A binder for this site had to cover exposed hydrophobic side chains while accommodating the acidic residues scattered around them, whose charges are costly to bury without a partner. The target was a bacterial HEAT repeat domain-containing protein, possibly a single domain of it, and the binder was a 76-residue minibinder. All structures and binding effects described here were computed, and none was measured.

Target sequence: MQIFQSEAELLQALDKHDALVRRCVDGTIGFWEFCEEYADFYAFHALDGHESDEEERALLEKHDSRIEPHRVISYEILGKVCSDEDARRKIYREAGRFGSARAVELLSRVDFGP

Starting binder sequence: MSKERILNYLRLRLLMSKSSASEKFEEKSPPFLDDDNVTAEEILNAFREAIEGLDEDDKEKLLEKAEKFLKFAFGR

The two are predicted to dock like this:
Amino acid sequence: MQIFQSEAELLQALDKHDALVRRCVDGTIGFWEFCEEYADFYAFHALDGHESDEEERALLEKHDSRIEPHRVISYEILGKVCSDEDARRKIYREAGRFGSARAVELLSRVDFGP
Amino acid sequence: MSKERILNYLRLRLLMSKSSASEKFEEKSPPFLDDDNVTAEEILNAFREAIEGLDEDDKEKLLEKAEKFLKFAFGR
Repeated sequence: MQIFQSEAELLQALDKHDALVRRCVDGTIGFWEFCEEYADFYAFHALDGHESDEEERALLEKHDSRIEPHRVISYEILGKVCSDEDARRKIYREAGRFGSARAVELLSRVDFGP
Repeated sequence: MSKERILNYLRLRLLMSKSSASEKFEEKSPPFLDDDNVTAEEILNAFREAIEGLDEDDKEKLLEKAEKFLKFAFGR
């Protein structure tokens, strides 16, 4: 399966989602608004290649340094964020969960490389 | 697509609704991780149960996204 029909389409998606992260980090949009705009990228785009054919996997591998920050965001931030109410509860904190304020801080620390 | 990724997307969509629905859905999710034969309909039913208390506009929007995603995730 191919989610991106071309290299240009992949780069365009990366540019868009790089910009969404920056807007959230600089406070232009709130974290939950960021999630609304970003969540489908996390879900539908086969950034790890599991749903991709051989041609698309090669394309993703070619651009791995641009994609890796978004894998980190998806798995380590969005996969672990919880409501701000739940983040105040010990059981969620002990499970490694966090609310929106910590999530934004973690976004600001993601290494986008050169 | 991994079941963890499927369940995490649905959970995230519920978090954005600012209700307890995400917690309710997450309470139902662990058996799905252990079941290699889980179906899209079983996950969708758990999602429907989680959102039962929301108003109709929120439920409709959330169900539309969940159905679209589950069709994609379970493919073909």

In the starting model, the binder's first helix ran along the target, with its second and fourth helices adding contacts. Each variant was built on the running best and compared with it.

The first variant combined R to L at position 11, L to F at position 12 and R to K at position 13. Together they were predicted to be very harmful, leaving no reliable pose. In the binder's first helix, R11 had hydrogen-bonded to the backbone of target L78, G79 and V81, L12 had rested against target L78, and R13 had formed salt bridges with target E36 and D40. Leucine's side chain cannot donate hydrogen bonds, phenylalanine needs more room, and lysine bridges acids less readily than arginine, so any of them could have contributed.

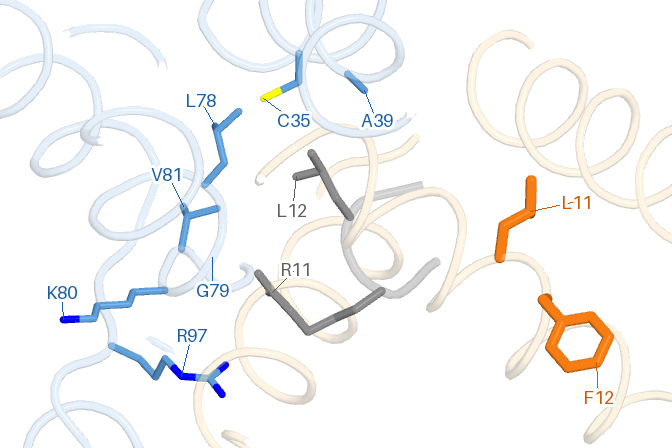
R to L at position 11 and L to F at position 12, overlaid on the earlier pose near target L78, G79 and V81, with old side chains gray, new ones orange and target residues blue. Throughout, dashed lines are the polar contacts of just the one model drawn; the description keeps to bonds found in a majority of the models.

With E to N at position 23, the modelled interface improved. The glutamate, in the second helix, had made a salt bridge with target R89 and a hydrogen bond with Y92, but it also sat near the target's negatively charged D86. Neutral asparagine hydrogen-bonded to D86 instead. Turning a repulsion into a polar contact apparently outweighed the lost salt bridge, and N23 was carried forward.

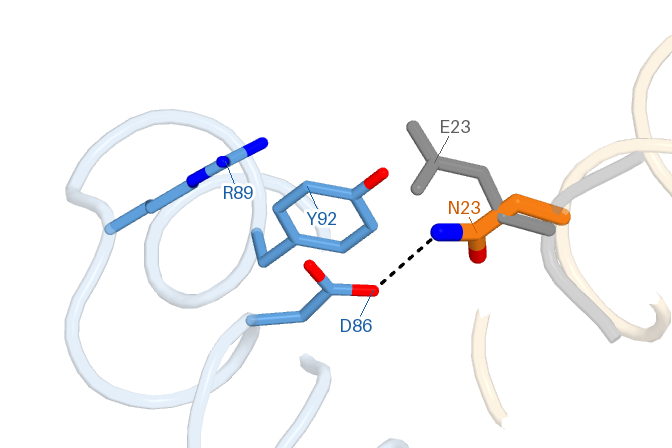
E to N at position 23, with target D86, R89 and Y92.

Next came N to F at position 8, Y to H at position 9 and M to W at position 16. The modelled interface deteriorated sharply, and the binder could not be placed with confidence. Binder N8 had touched target G79, Y9 had covered target A39, Y42 and A43 while hydrogen-bonding to D40, and M16 had lain against target C35 and E36. The larger rings may have crowded the first helix, or histidine may have fallen short of tyrosine's reach.

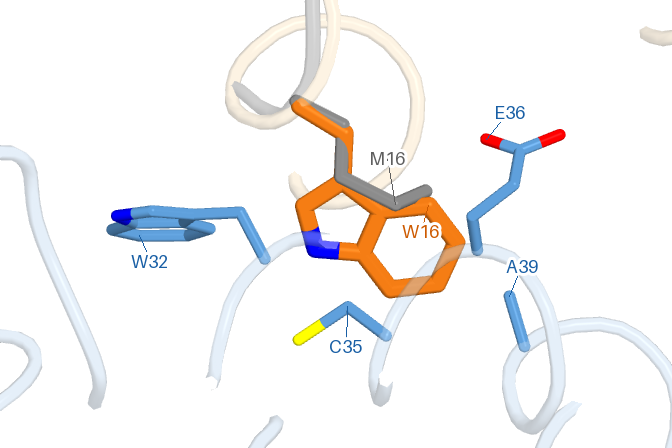
M to W at position 16, overlaid on the earlier pose near target W32, C35 and E36.

S to N at position 2 and E to V at position 4 were jointly predicted to be helpful. Neither original residue had held a consistent contact. The new N2, in the opening loop, hydrogen-bonded to target D48 and Y75 and leaned on H50, while V4, in the first helix, packed against target Y75. An amide suits a polar edge and valine suits an aromatic ring, so either could explain the gain. Both entered the running best.

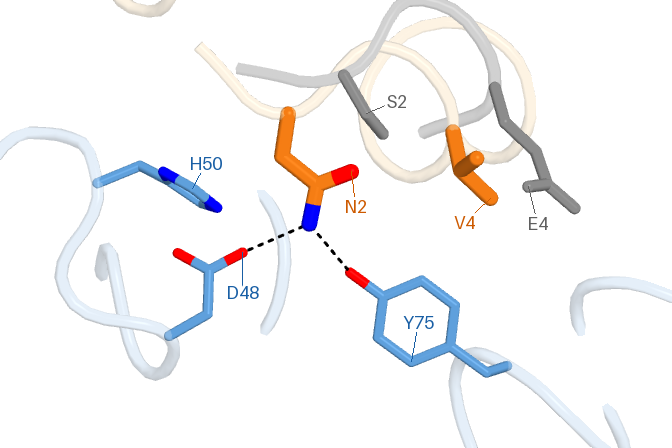
S to N at position 2 and E to V at position 4, with target D48, H50 and Y75.

A variant with K to V at position 3, M to L at position 16 and K to E at position 68 was predicted to be harmless but no better. Binder position 3 had no lasting contact either way, and L16 met target C35 and E36 as methionine had. In the fourth helix, E68 packed against target F44, which lysine had only grazed. With contacts so similar, little change was understandable, although opposing effects could have cancelled. The running best stood.

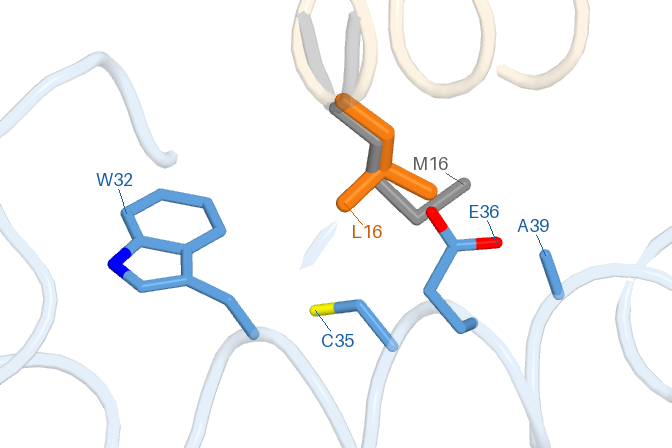
M to L at position 16, with target W32, C35, E36 and A39.

M to P at position 1, M to L at position 16 and F to I at position 69 together improved the modelled interface. Binder M1 had merely brushed target H50, and proline made no regular contact. L16 kept target C35 and E36, and I69, in the fourth helix, kept target A43 and F44. The aliphatic side chains may have fitted more comfortably, but the contacts did not explain the gain or single out its source. All three replacements were kept.

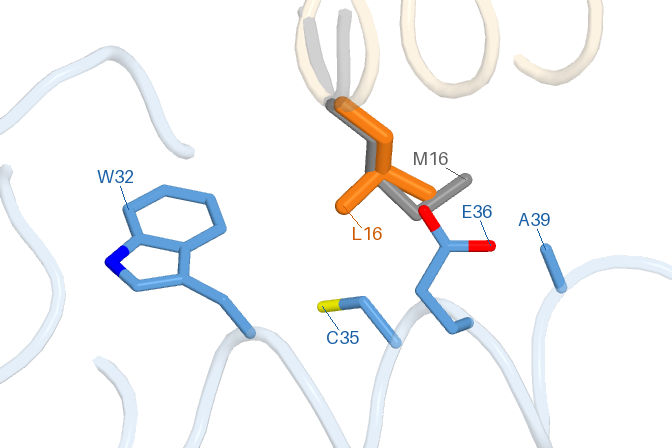
M to L at position 16, beside target C35 and E36.

K to D at position 71 and A to S at position 73 left the modelled interface about as good as before. Both sit in the fourth helix, where position 71 stayed clear of the target and position 73 only skimmed target E51 with either residue. Binder R5 lost its packing against target Y42, with no evident cost. Neither replacement was retained.

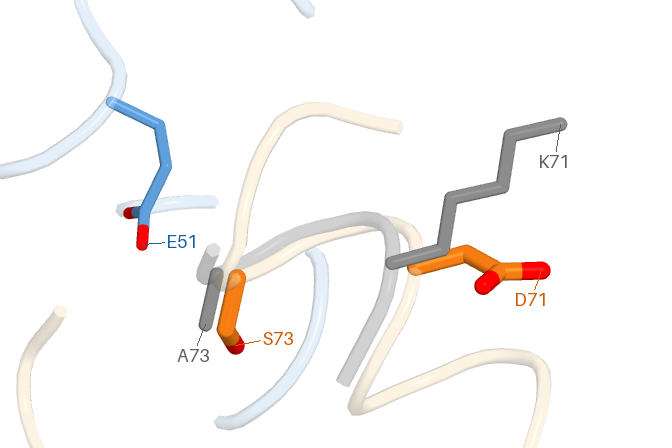
A to S at position 73 and K to D at position 71, with target E51.

Pairing K to R at position 28 with K to E at position 68 was predicted to be harmless. Position 28, in the second helix, found no partner, and position 68 still rested on target F44. Binder K65 gained a salt bridge with target D40, while N2 lost its packing on target H50. These shifts brought no net advantage, so the running best was unchanged.

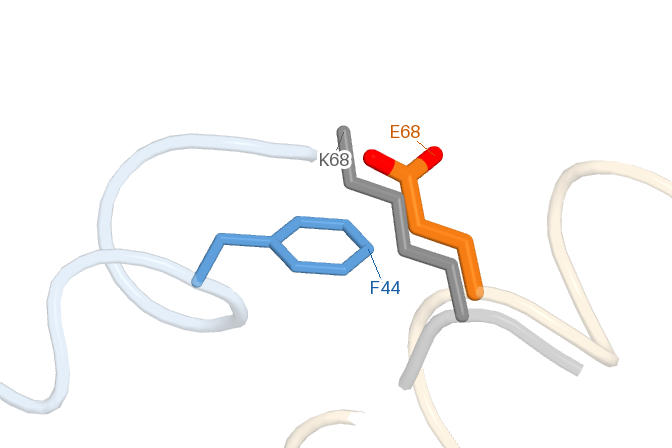
K to E at position 68, with target F44.

R to Q at position 13, A to S at position 50 and K to M at position 61 were predicted to be severely harmful, with no dependable pose remaining. Of these binder residues, only R13 had steadily touched the target, bridging its E36 and D40. Uncharged glutamine cannot form those salt bridges, which made it the likeliest cause, though the replacements in the third and fourth helices could have disturbed the binder's own fold.

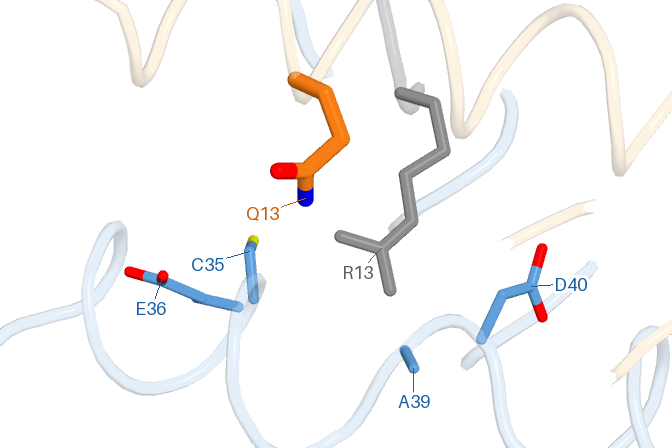
R to Q at position 13, with target E36 and D40.

The modelled interface held level after K to D at position 18 and K to E at position 68. Position 18, in a loop, engaged the target with neither residue. E68 kept target F44, and binder K65 again reached target D40. Reversing these charges seemed to matter little, and the variant was set aside.

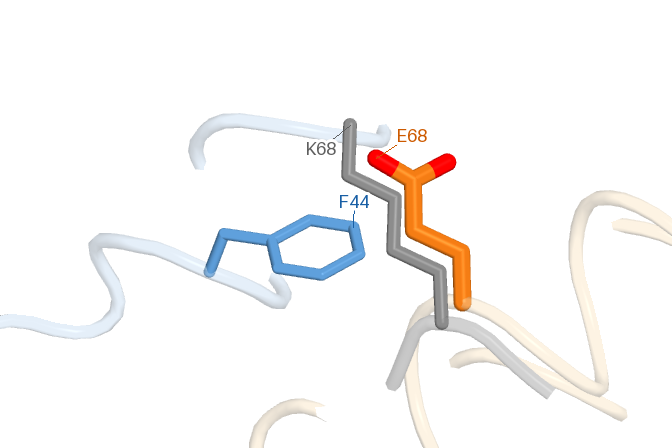
K to E at position 68, beside target F44.

On its own, K to V at position 3 was predicted to be harmful. Neither side chain had a steady target partner, and the only new contact was binder L12 against target C35, so the contacts left the result unexplained. Valine favors helices less than lysine does, but it had been tolerated here in an earlier combination, suggesting that any cost depended on the surrounding sequence. K3 stayed.

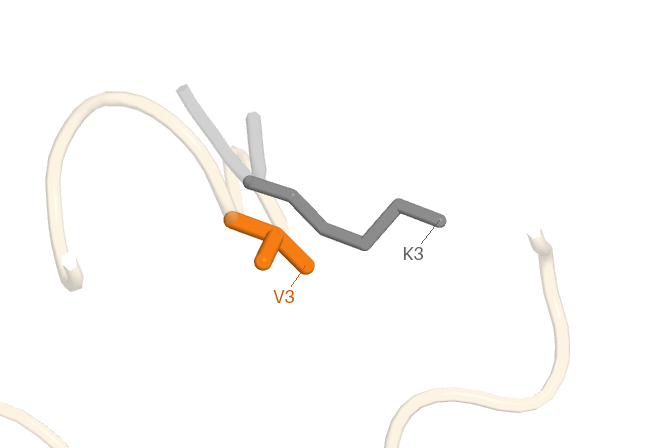
K to V at position 3, with no target residue near enough to draw.

With R to Y at position 13 and I to Y at position 69, the modelled interface deteriorated drastically and no convincing pose emerged. Tyrosine at 13 removed the charge that had paired with target E36 and D40. At 69 it placed a hydroxyl where isoleucine had packed against target A43 and F44. Phenylalanine had occupied position 69 earlier, so a ring alone was unlikely to explain so large a loss.

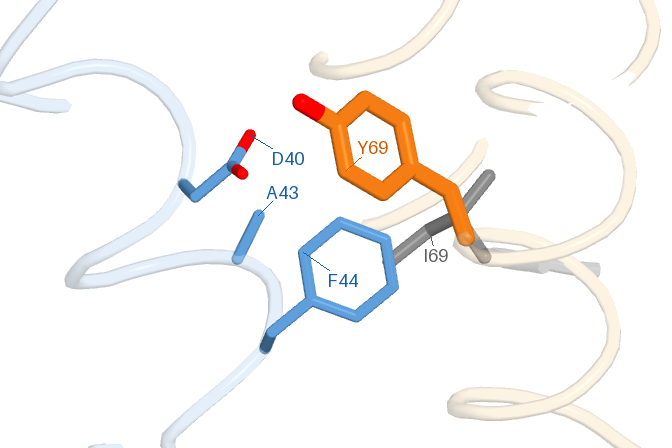
I to Y at position 69, overlaid on the earlier pose near target D40, A43 and F44.

K to E at position 68, made alone, was predicted to be harmless. Both residues packed against target F44, presumably through the methylene groups they share. Binder K65 gained its bridge to target D40 and N8 met target Y42, while R5 lost its packing on target Y42 and Y9 its packing on target D40. The charge at 68 therefore appeared unimportant, and lysine remained.

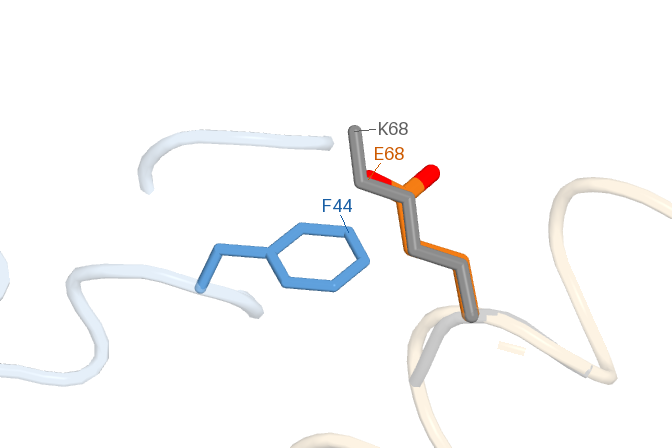
K to E at position 68, next to target F44.

Another variant carried R to I at position 11, L to F at position 15 and F to W at position 72. It was predicted to be highly harmful, and its placement became uncertain. Binder R11 had hydrogen-bonded to the backbone of target L78 and V81, which isoleucine's side chain cannot do. L15 had nestled among target W32, V81, C82 and S83, and F72, in the fourth helix, among target M1, I3, F44, A46 and E51. Larger rings may have overfilled these spaces.

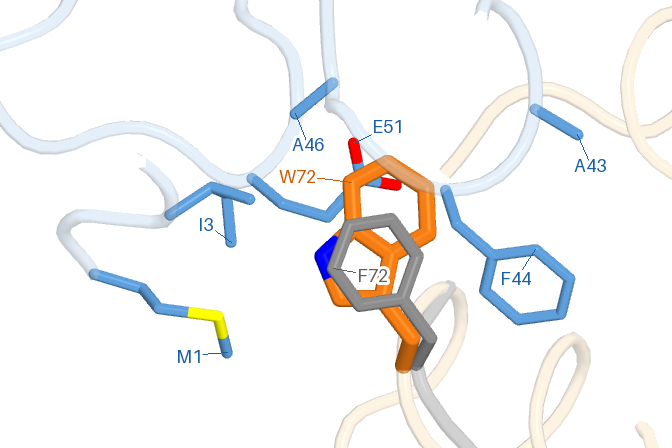
F to W at position 72, overlaid on the earlier pose near target M1, I3, F44, A46 and E51.

L to F at position 16, E to K at position 26 and K to Y at position 68 made the modelled interface deteriorate badly, leaving no trustworthy pose. Binder E26, in the second helix, had formed a salt bridge with target R97, so lysine would have exchanged attraction for repulsion. The new rings might also have clashed, at 16 with target C35 and E36 or at 68 with target F44.

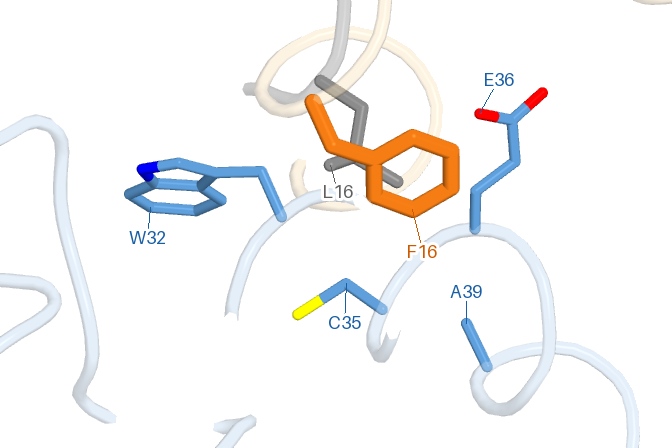
L to F at position 16, with target W32, C35, E36 and A39.

R to Q at position 5 with R to Y at position 11 was predicted to be very harmful, although a pose survived. Binder R5 had bridged target D48 and E51, hydrogen-bonded to the A43 backbone and packed on Y42 and A43, whereas glutamine only touched target Y75. Y11 lay against target C82 and R97, removing arginine's like-charge encounter with R97 but also its backbone hydrogen bonds. Binder L12 gained target C35, while N2, V4 and Y9 each lost packing. The added nonpolar contact apparently could not replace the arginines' polar interactions.

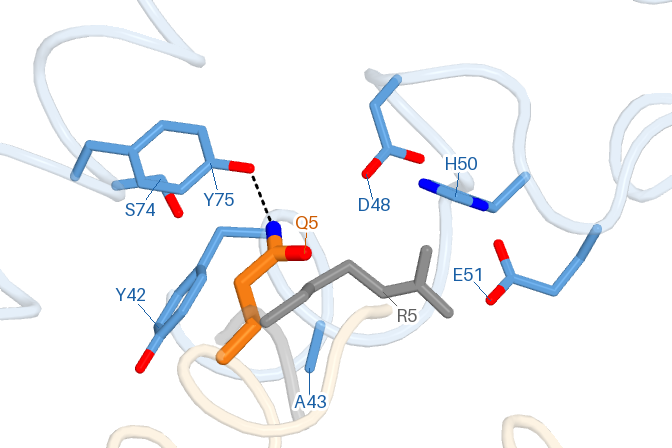
R to Q at position 5, with target Y42, A43, D48, E51 and Y75.

N to F at position 23 was predicted to be harmful. In the running best, asparagine hydrogen-bonded to both target D86 and Y92, while phenylalanine only packed against Y92. Taken with the earlier glutamate, this suggested that the position needed a neutral side chain able to donate a hydrogen bond.

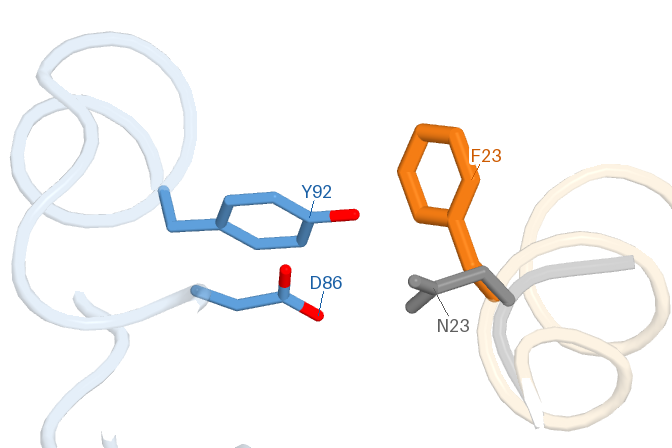
N to F at position 23, with target D86 and Y92.

After L to N at position 12, L to M at position 15 and L to V at position 16, the modelled interface deteriorated steeply and the pose could no longer be trusted. These binder leucines had formed a hydrophobic strip, with L12 on target A39 and L78, L15 on target W32 and V81 through S83, and L16 on target C35 and E36. Polar asparagine, flexible methionine and shorter valine could each have loosened it.

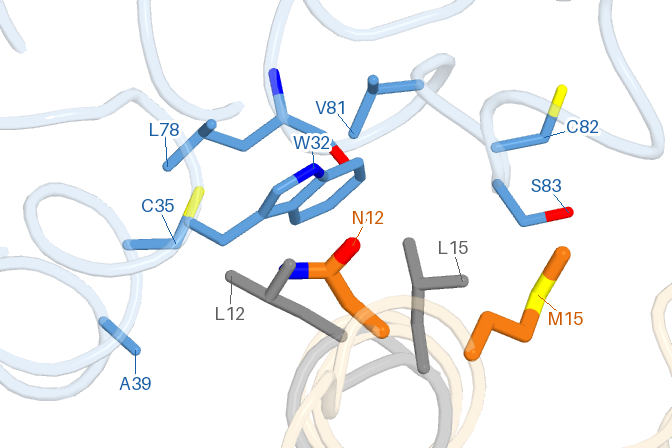
L to N at position 12 and L to M at position 15, overlaid on the earlier pose near target W32, A39, L78 and V81.

The best design overall came from the sixth variant and carried P1, N2, V4, L16, N23 and I69. It was predicted to be far better than the start, with a confidently modelled interface.

Final binder sequence: PNKVRILNYLRLRLLLSKSSASNKFEEKSPPFLDDDNVTAEEILNAFREAIEGLDEDDKEKLLEKAEKILKFAFGR

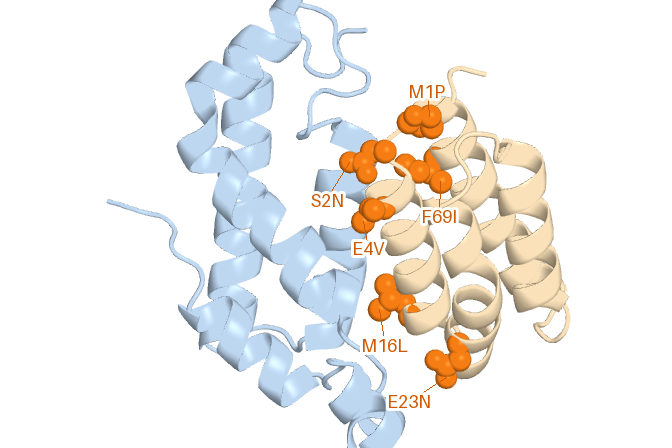
The final complex, with the target pale blue, the binder pale orange and side chains that differ from the start as orange spheres.

For this target, the predictions favored a hydrophobic first-helix face bordered by well-matched polar groups. That meant leucines at binder positions 12, 15 and 16 (methionine also fitted at 16), tyrosine at 9, and nonpolar residues at 69 and 72 around target F44. Arginines at 5 and 13 paired with the target's acids, arginine at 11 held the target backbone at L78 and V81, and glutamate at 26 met target R97. The clearest single preference was for neutral asparagine at 23 beside target D86, while N2 and V4 were favored as a pair near target Y75. Position 68 accepted either charge.

The predictions argued against an acid or phenylalanine at 23 and against valine alone at 3. They also disfavored removing the interface arginines, reversing the charge at 26, making 12 polar or enlarging closely packed residues, although those warnings rested on combined replacements whose separate effects remained unresolved.